The target is a bacterial HIT domain-containing protein.

Target sequence: MTFRQQLFIPNKRAYITGLRRPSVDCIICAIINDDPAVSNLTIWKNSTVAACANLYPYNAGHLLLYPLRHIKDPRELTDEESKQMHTLLRHSLDRLDSVYHPEGYNVGYNIGEASGASIEHLHQHIVPRYPRELGFVDITAGAKIIIEDPNVTLTRLREAFVDLNF

Starting minibinder sequence: GVDEAVEALFKVIDKIIPEEHQEFFKEYVKAYTKIALKHENEEMIKITFNQLYAAIAGAFEKILTDEQLDELREAVIAVEDAVLNQ

Folding the sequences together gives this model.
């Protein structure tokens, strides 16, 4: 029997604000509004949708895409929001291809408590996948881990999105 | 100070992280702390230490209890505070 990692989208409090856990009603709304209680992780936004970096070191280029409106479920998206979310997804994948050259992606939502969702504001994960990104056990088996300064990461991603308008 | 906070975090790593991974993640702590010490911007220091926490917690979240994750989180916060206050 061939063992395969279960395909899933990481949903861990440790990614965006897991360290200090700021006291705000919604972390994503706080990022959108540039609330000083949270770090500004925004890569790109327009009047309807936005993207921010998750900065998870094992999945370089991990992005969160979300509507600016505080909703909890994709069935609450308007037709226009759905179109713009998909447009942003397509452009994000093109730019991640160019910056990181991943071998593939996991894309999707974690909805509801049973999925492990810890942030209620609807967000779509884009998780780049690489041949050598295995579990923590495989990190020490010879995997080369490059620790990139998050300022460099954010600058690189923001520059990749600078020409995106819609 | 920073050295004392780093040593305290190393003790937490020794306590909760499997022995075969301890030295690897101590190198992570040193590398992230070195990056943070180069930043003048408090926001970048905070982002850097959040990334350090995510790296360790992400690797071991399936085997650490919530209490152990909180212990790790508090120790990383102590290093961040030491860097911010130097």
């Amino acid at each position: 029997m061939t063992f395969r990692q279960q395909l899933f989208i990481p949903n861990k409090r440790a990614y965006i604000t897991g360290l200090r856990r700021p006291s705000v009603d919604c972390i994503i709304c706080a990022i959108i509004n540039d609330d000083p209680a949270v770090s500004n992780l925004t890569i790109w936004k327009n009047s309807t949708v936005a993207a921010c970096a998750n900065l998870y070191p094992y999945n370089a280029g991990h992005l969160l895409l979300y509507p600016l409106r505080h909703i909890k479920d994709p069935r609450e998206l308007t037709d226009e929001e759905s179109k713009q979310m998909h447009t942003l997804l397509r452009h994000s994948l093109d730019r991640l291809d160019s910056v990181y050259h991943p071998e593939g992606y996991n894309v999707g939502y974690n909805i509801g408590e049973a999925s492990g969702a810890s942030i209620e504001h609807l967000h779509q994960h884009i998780v780049p996948r690489y041949p050598r990104e295995l579990g923590f056990v495989d990190i020490t088996a010879g995997a080369k881990i490059i620790i990139e300064d998050p300022n460099v990461t954010l600058t690189r991603l923001r520059e990749a999105f600078v020409d995106l308008n819609f | 100070g920073v050295d004392e906070a780093v040593e305290a975090l190393f003790k937490v790593i020794d306590k909760i992280i499997p022995e075969e991974h301890q030295e690897f993640f101590k190198e992570y702590v040193k590398a992230y702390t070195k990056i943070a010490l180069k930043h003048e911007n408090e926001e970048m220091i905070k982002i850097t230490f959040n990334q350090l926490y995510a790296a360790i917690a992400g690797a071991f979240e399936k085997i650490l209890t919530d209490e152990q994750l909180d212990e790790l989180r508090e120790a990383v916060i102590a290093v961040e505070d030491a860097v911010l206050n130097q």

All structures and binding effects described here are predictions, not measurements.

## His39Asn

Introduced into the starting binder, the initial working design, His39Asn greatly loosens predicted binding. His39, in a binder loop, hydrogen-bonds to target Asp149. The shorter asparagine only grazes that residue, which suggests that reach matters here.

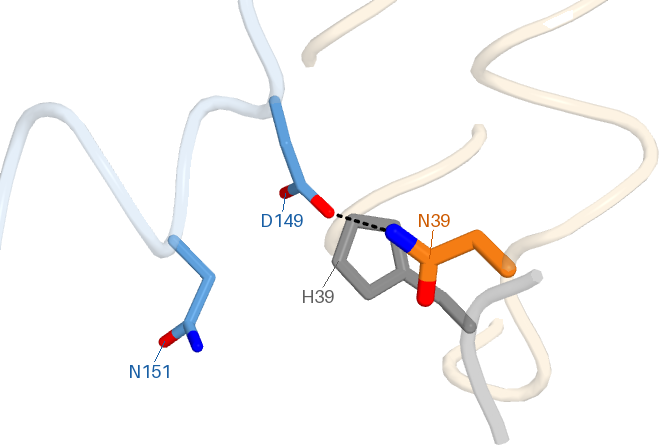
His39Asn beside target Asp149 and Asn151, with the old side chain gray, the new one orange and target residues blue. Here and below, any dashes link polar atoms that lie close in one sampled model; a bond that most other predictions lack is treated as absent in the text.

## Asn50Glu

The Asn50Glu variant is expected to bind far more loosely than the working design. From helix 3, Asn50 hydrogen-bonds to the target backbone at Tyr15 and Leu19. Glutamate loses the Tyr15 bond, plausibly because a carboxylate, unlike an amide, cannot donate hydrogen bonds.

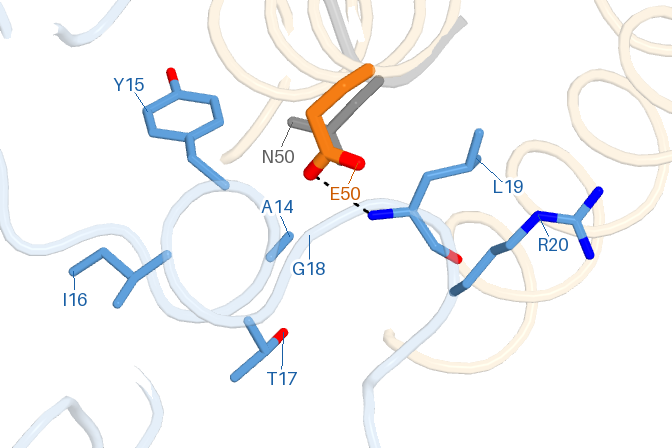
Asn50Glu beside target residues Ala14 to Arg20.

## Ala31Ile

With Ala31Ile in helix 2, computed affinity declines. Isoleucine rests against target Ile147, which alanine hardly reaches, and binder Ala55 gains contact with target Pro57. These added contacts do not explain the decline.

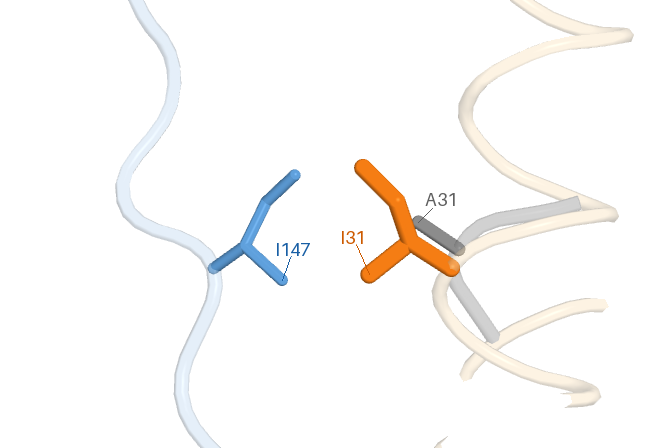
Ala31Ile beside target Ile147.

## Phe60Lys

For Phe60Lys, binding is expected to fall sharply. Phe60, on helix 3, lies against target Phe136, and a charged lysine is probably a poor partner for that ring. The variant has no reliable placement, so its contacts are unknown.

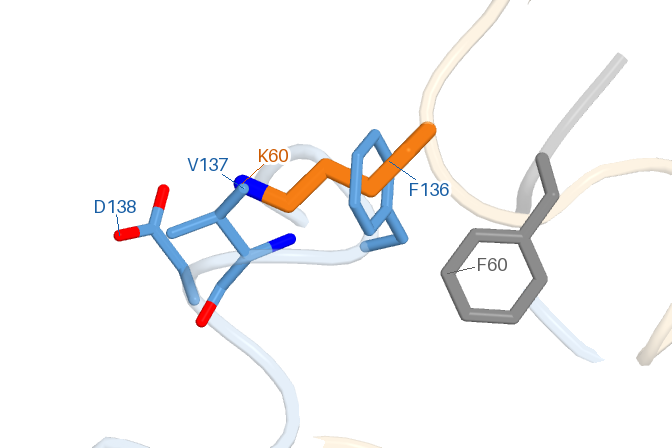
Phe60Lys overlaid on the working design's pose, near target Phe136.

## Phe24Leu, Met44Ala, Asp81Ala

The sequence containing Phe24Leu, Met44Ala and Asp81Ala is predicted to bind much more loosely, in an uncertain orientation. In the working design, Phe24 meets target Ile139, Thr140 and Ile145, Met44 meets target Pro150 and Asn151, and Asp81 pairs with target Arg20. Lost packing or lost charge could be responsible.

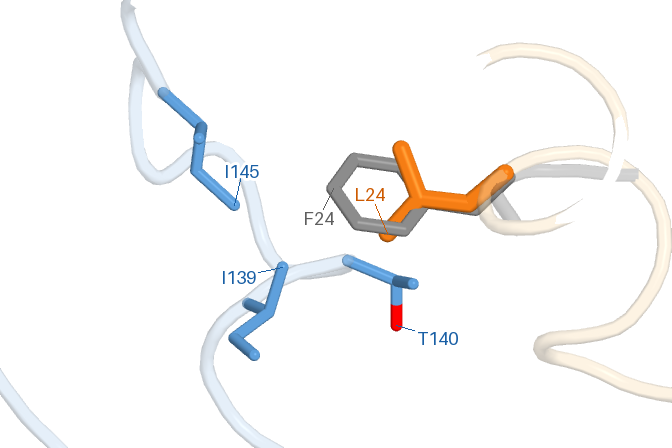
Phe24Leu overlaid on the working design's pose, near target Ile139, Thr140 and Ile145.

## Phe25Ile

Placed in helix 2, Phe25Ile loosens predicted binding. Phenylalanine only brushes target Tyr58, and isoleucine makes no lasting target contact. So small a difference explains little, although the ring may support the binder's own fold.

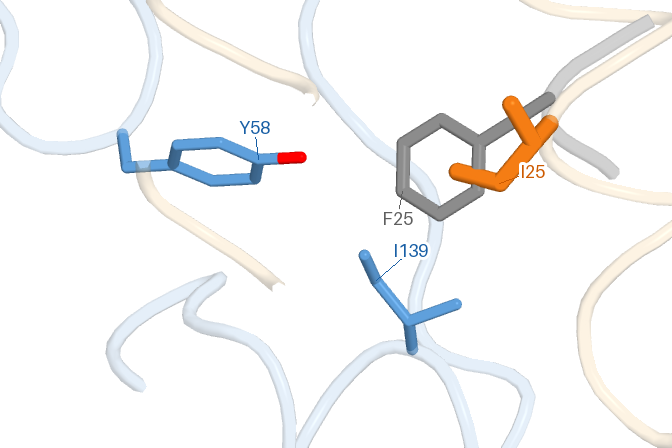
Phe25Ile near target Tyr58 and Ile139.

## Glu20Gln, Ile47Val, Leu84Phe

The variant with Glu20Gln, Ile47Val and Leu84Phe is modelled as a looser binder. Binder positions 20 and 84 stay marginal. On helix 3, Val47 keeps target Pro150 but loses Ser39 and Leu41, so it may underfill the site, though its effect is not isolated.

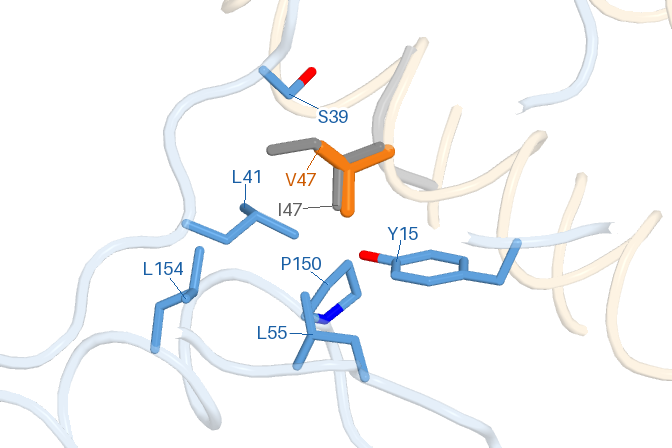
Ile47Val near target Ser39, Leu41 and Pro150.

## His21Arg, Ala57Val, Phe60Ile

Computed affinity declines with His21Arg, Ala57Val and Phe60Ile together. The binder shifts, and Val57 reaches target Asn11, Ala14 and Tyr15. However, positions 21 and 60 both leave target Phe136, and the hydrogen bond to target Thr140 disappears, which may outweigh the new packing.

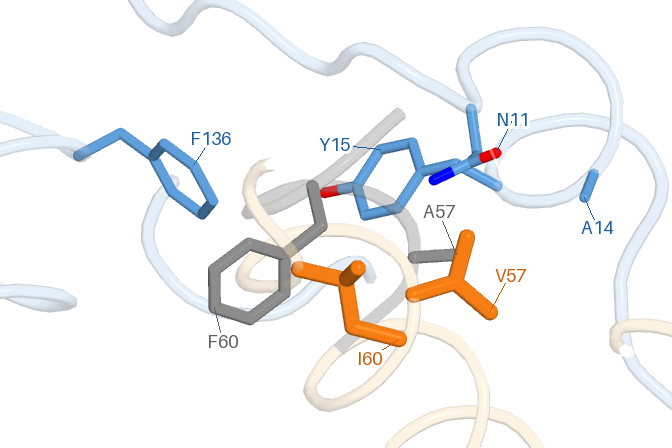
Ala57Val and Phe60Ile with target Asn11, Ala14, Tyr15 and Phe136.

## Phe24Leu, Ala55Lys, Arg73Leu

For Phe24Leu, Ala55Lys and Arg73Leu, binding is expected to fall steeply, and no dependable complex emerges. Leu73, on helix 4, cannot reproduce arginine's hydrogen bond to the target's Leu19 backbone. Crowding of target Tyr58 by lysine, or loss of the binder's Phe24 ring, could also contribute.

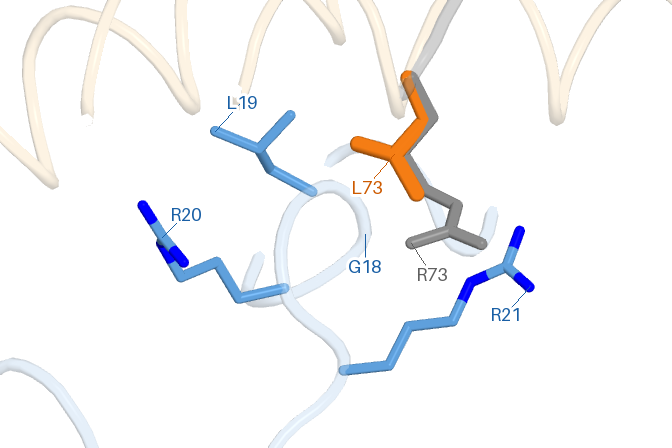
Arg73Leu overlaid on the working design's pose, near target Gly18 to Arg21.

## His39Tyr, Ala55Phe, Arg73Ile

The sequence containing His39Tyr, Ala55Phe and Arg73Ile is predicted to bind far more loosely. Tyr39 hydrogen-bonds to target Asp149 and Asn151, but the binder moves. Phe55 trades the backbone hydrogen bond to target Tyr58 for contact with Phe136 and Ile139, while Ile73 leaves target Leu19 and Arg21 for Lys12. The new contacts apparently cannot replace the old.

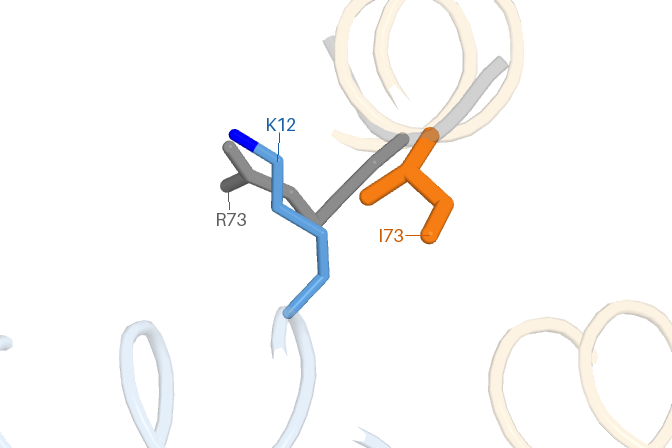
Arg73Ile near target Lys12, with the earlier binder overlaid on the new pose.

## Asn50Asp, Asp70Gly, Leu84Gln

Built into the working design, Asn50Asp, Asp70Gly and Leu84Gln greatly loosen predicted binding. The binder shifts, losing Asn50's bonds to the target backbone and Asp70's salt bridge to target Arg21. As with glutamate, an acid at position 50 may be unsuitable, and glycine could also weaken helix 4.

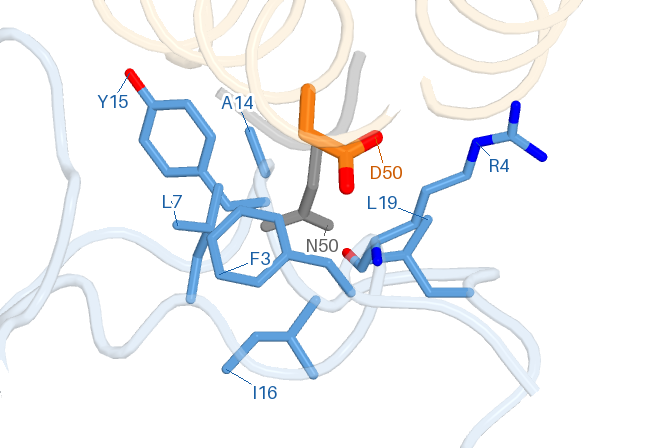
Asn50Asp with target Ala14, Tyr15, Ile16 and Leu19.

## Glu43Phe, Gln51His, Ala59Glu

The variant with Glu43Phe, Gln51His and Ala59Glu, all on helix 3, is modelled as far weaker and cannot be placed reliably. Glu43 and Gln51 originally hydrogen-bond to the target backbone at Asn40 and Leu55, respectively. Rings may disrupt those bonds, while Glu59 would bring charge beside target Tyr58 and Phe136.

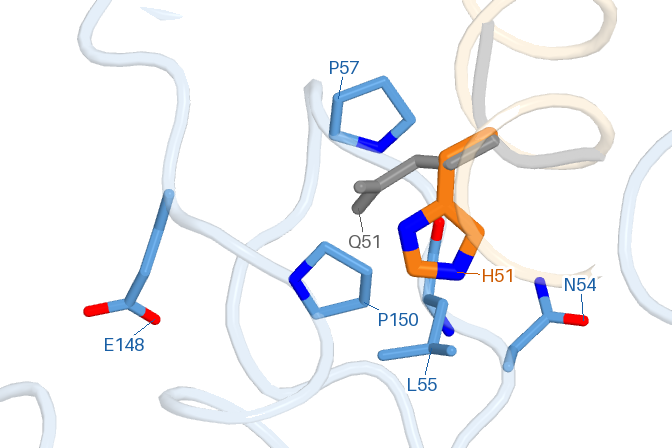
Gln51His overlaid on the working design's pose, near target Leu55 and Pro57.

## Phe24Ile, Glu43Arg, Phe60Val

Computed affinity drops sharply with Phe24Ile, Glu43Arg and Phe60Val, leaving the binding geometry unresolved. The mutations remove aromatic rings from the target's Phe136 to Ile145 stretch and reverse a charge beside its Ser39 and Asn40. Any of these changes might be costly.

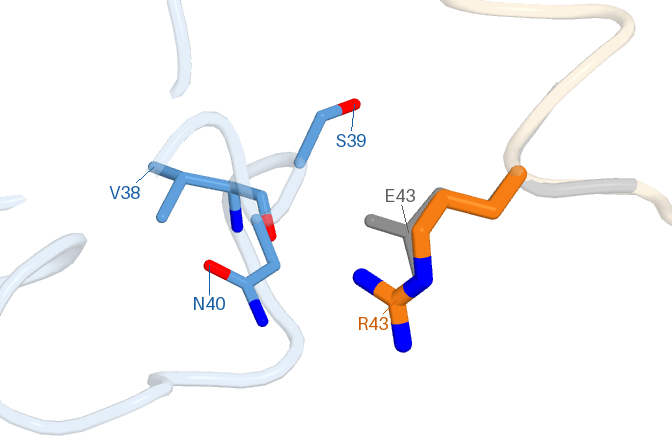
Glu43Arg overlaid on the working design's pose, near target Val38, Ser39 and Asn40.

## Ala55Trp

For Ala55Trp, binding is expected to fall greatly. Tryptophan contacts target Pro57, Tyr58 and Ile145, but the binder loses its backbone hydrogen bond to Tyr58 and its Glu61 salt bridge to target Lys12. A small residue probably lets helix 3 approach closely, consistent with the lysine and phenylalanine variants.

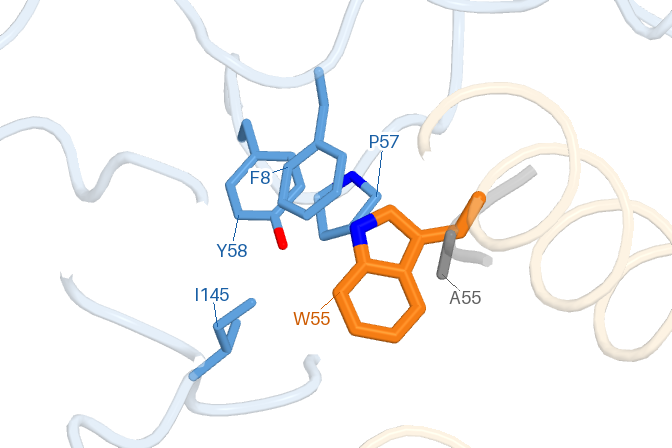
Ala55Trp among target Phe8, Pro57, Tyr58 and Ile145.

## Tyr28Trp, Met44Ala, Asp66Gln

The sequence containing Tyr28Trp, Met44Ala and Asp66Gln is predicted to bind more tightly and replaces the starting binder as the working design. On helix 2, Tyr28 touches target Ile145 and Ile147, whereas the broader tryptophan spans Pro57, Tyr58 and Ile147. Ala44 gives up methionine's packing, but its backbone hydrogen-bonds to target Asn151, as binder His39 and Thr48 now do. Gln66 remains peripheral.

Wider nonpolar coverage and more room around Asn151 may both help, but no mutation can be credited alone. Met44Ala also appears in an earlier variant with much weaker predicted binding.

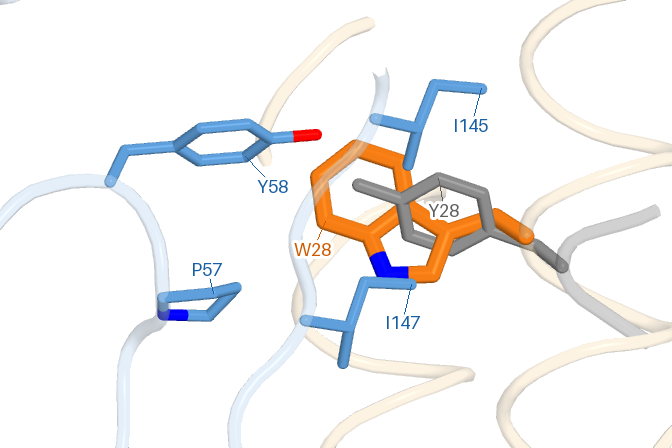
Tyr28Trp among target Pro57, Tyr58, Ile145 and Ile147.

## Ile47Leu

Introduced into the new working design, Ile47Leu loosens predicted binding and is not kept. Leucine retains target Pro150 and Asn151 and gains Leu55 but, like valine, loses Ser39 and Leu41. The site appears to favor isoleucine's particular length and branching.

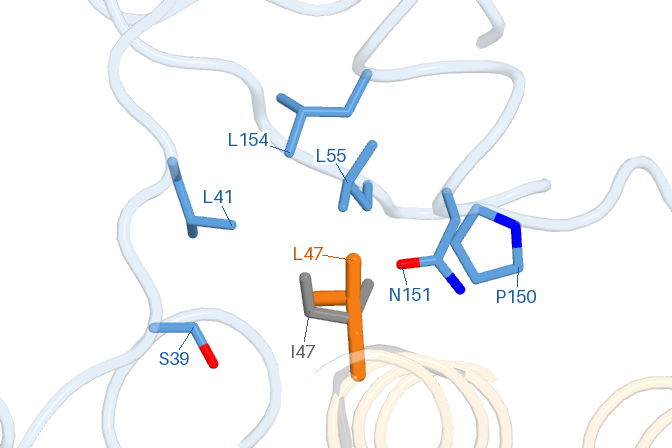
Ile47Leu among target Ser39, Leu41, Leu55, Pro150 and Asn151.

## Ala57Val

The Ala57Val variant is modelled as a tighter binder and becomes the working design. Alanine only skims target Ala14, whereas valine lies against target Arg13, plausibly along the hydrocarbon part of its side chain. Binder Glu61 also gains contact with Arg13. The earlier decline involving Val57 therefore probably reflects its companion mutations or the different background.

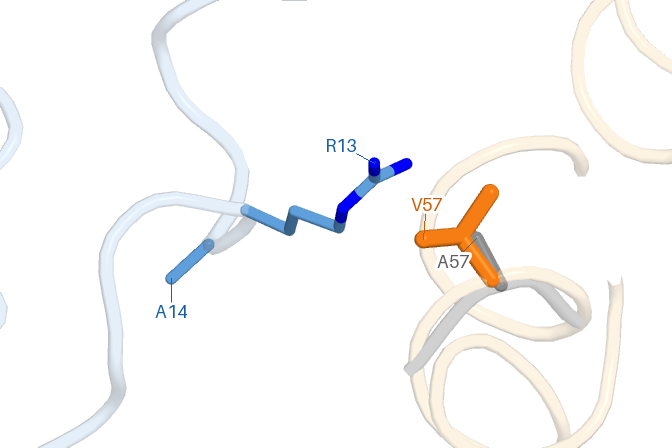
Ala57Val beside target Arg13 and Ala14.

## Thr48Ser, Val57Glu, Ile77Gln

With Thr48Ser, Val57Glu and Ile77Gln, computed affinity declines steeply, and the variant, which has no trustworthy placement, is set aside. Polar side chains replace the nonpolar ones facing target Arg13 (Val57) and target Leu19 and Arg20 (Ile77), probably weakening packing. Serine might also hold target Asn151 less firmly than threonine does.

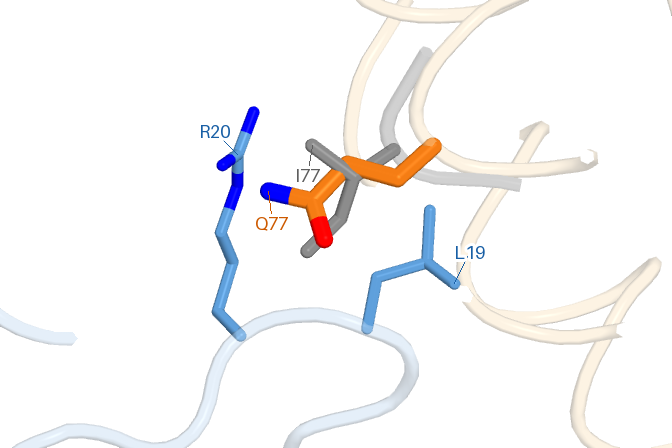
Ile77Gln with target Leu19 and Arg20.

## The resulting design

The best design by prediction carries Tyr28Trp, Met44Ala, Ala57Val and Asp66Gln.

Final sequence: GVDEAVEALFKVIDKIIPEEHQEFFKEWVKAYTKIALKHENEEAIKITFNQLYAAIVGAFEKILTQEQLDELREAVIAVEDAVLNQ

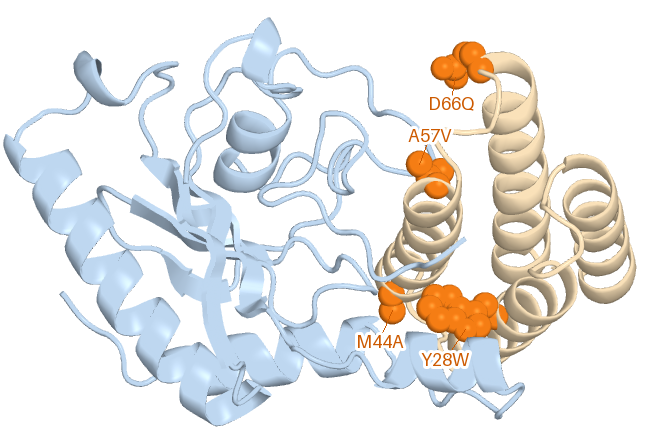
The final complex, with the target pale blue, the binder pale orange and side chains that differ from the start as orange spheres.

## What the target favors

The predictions favor a binder whose helix 3 lies close to the target's loops. Binder Glu43, Asn50 and Gln51 hydrogen-bond to the target backbone, and a small Ala55 offers its own backbone to target Tyr58. Branched nonpolar residues fill the spaces alongside, with Ile47 against target Leu41 and Pro150, and Val57 against target Arg13.

On one flank, the binder's aromatic Phe24, Trp28 and Tyr32 cover target Ile139, Ile145 and Ile147. Binder His39 bonds to target Asp149 and joins Thr48 and the Ala44 backbone around target Asn151. On the other flank, binder Tyr53, Arg73, Val76 and Ile77 surround target Leu19, while the acidic Glu61, Asp70, Glu80 and Asp81 pair with the target's arginines at 13, 20 and 21. Many of these roles rest on modelled contacts or combined mutations only.

Single mutations argue most directly against asparagine at binder position 39, glutamate at 50, tryptophan at 55 and lysine at 60, and less strongly against isoleucine at 25 or 31 and leucine at 47. Overall, the predictions favor selective additions of nonpolar surface that preserve the hydrogen bonds of His39, Asn50 and Ala55.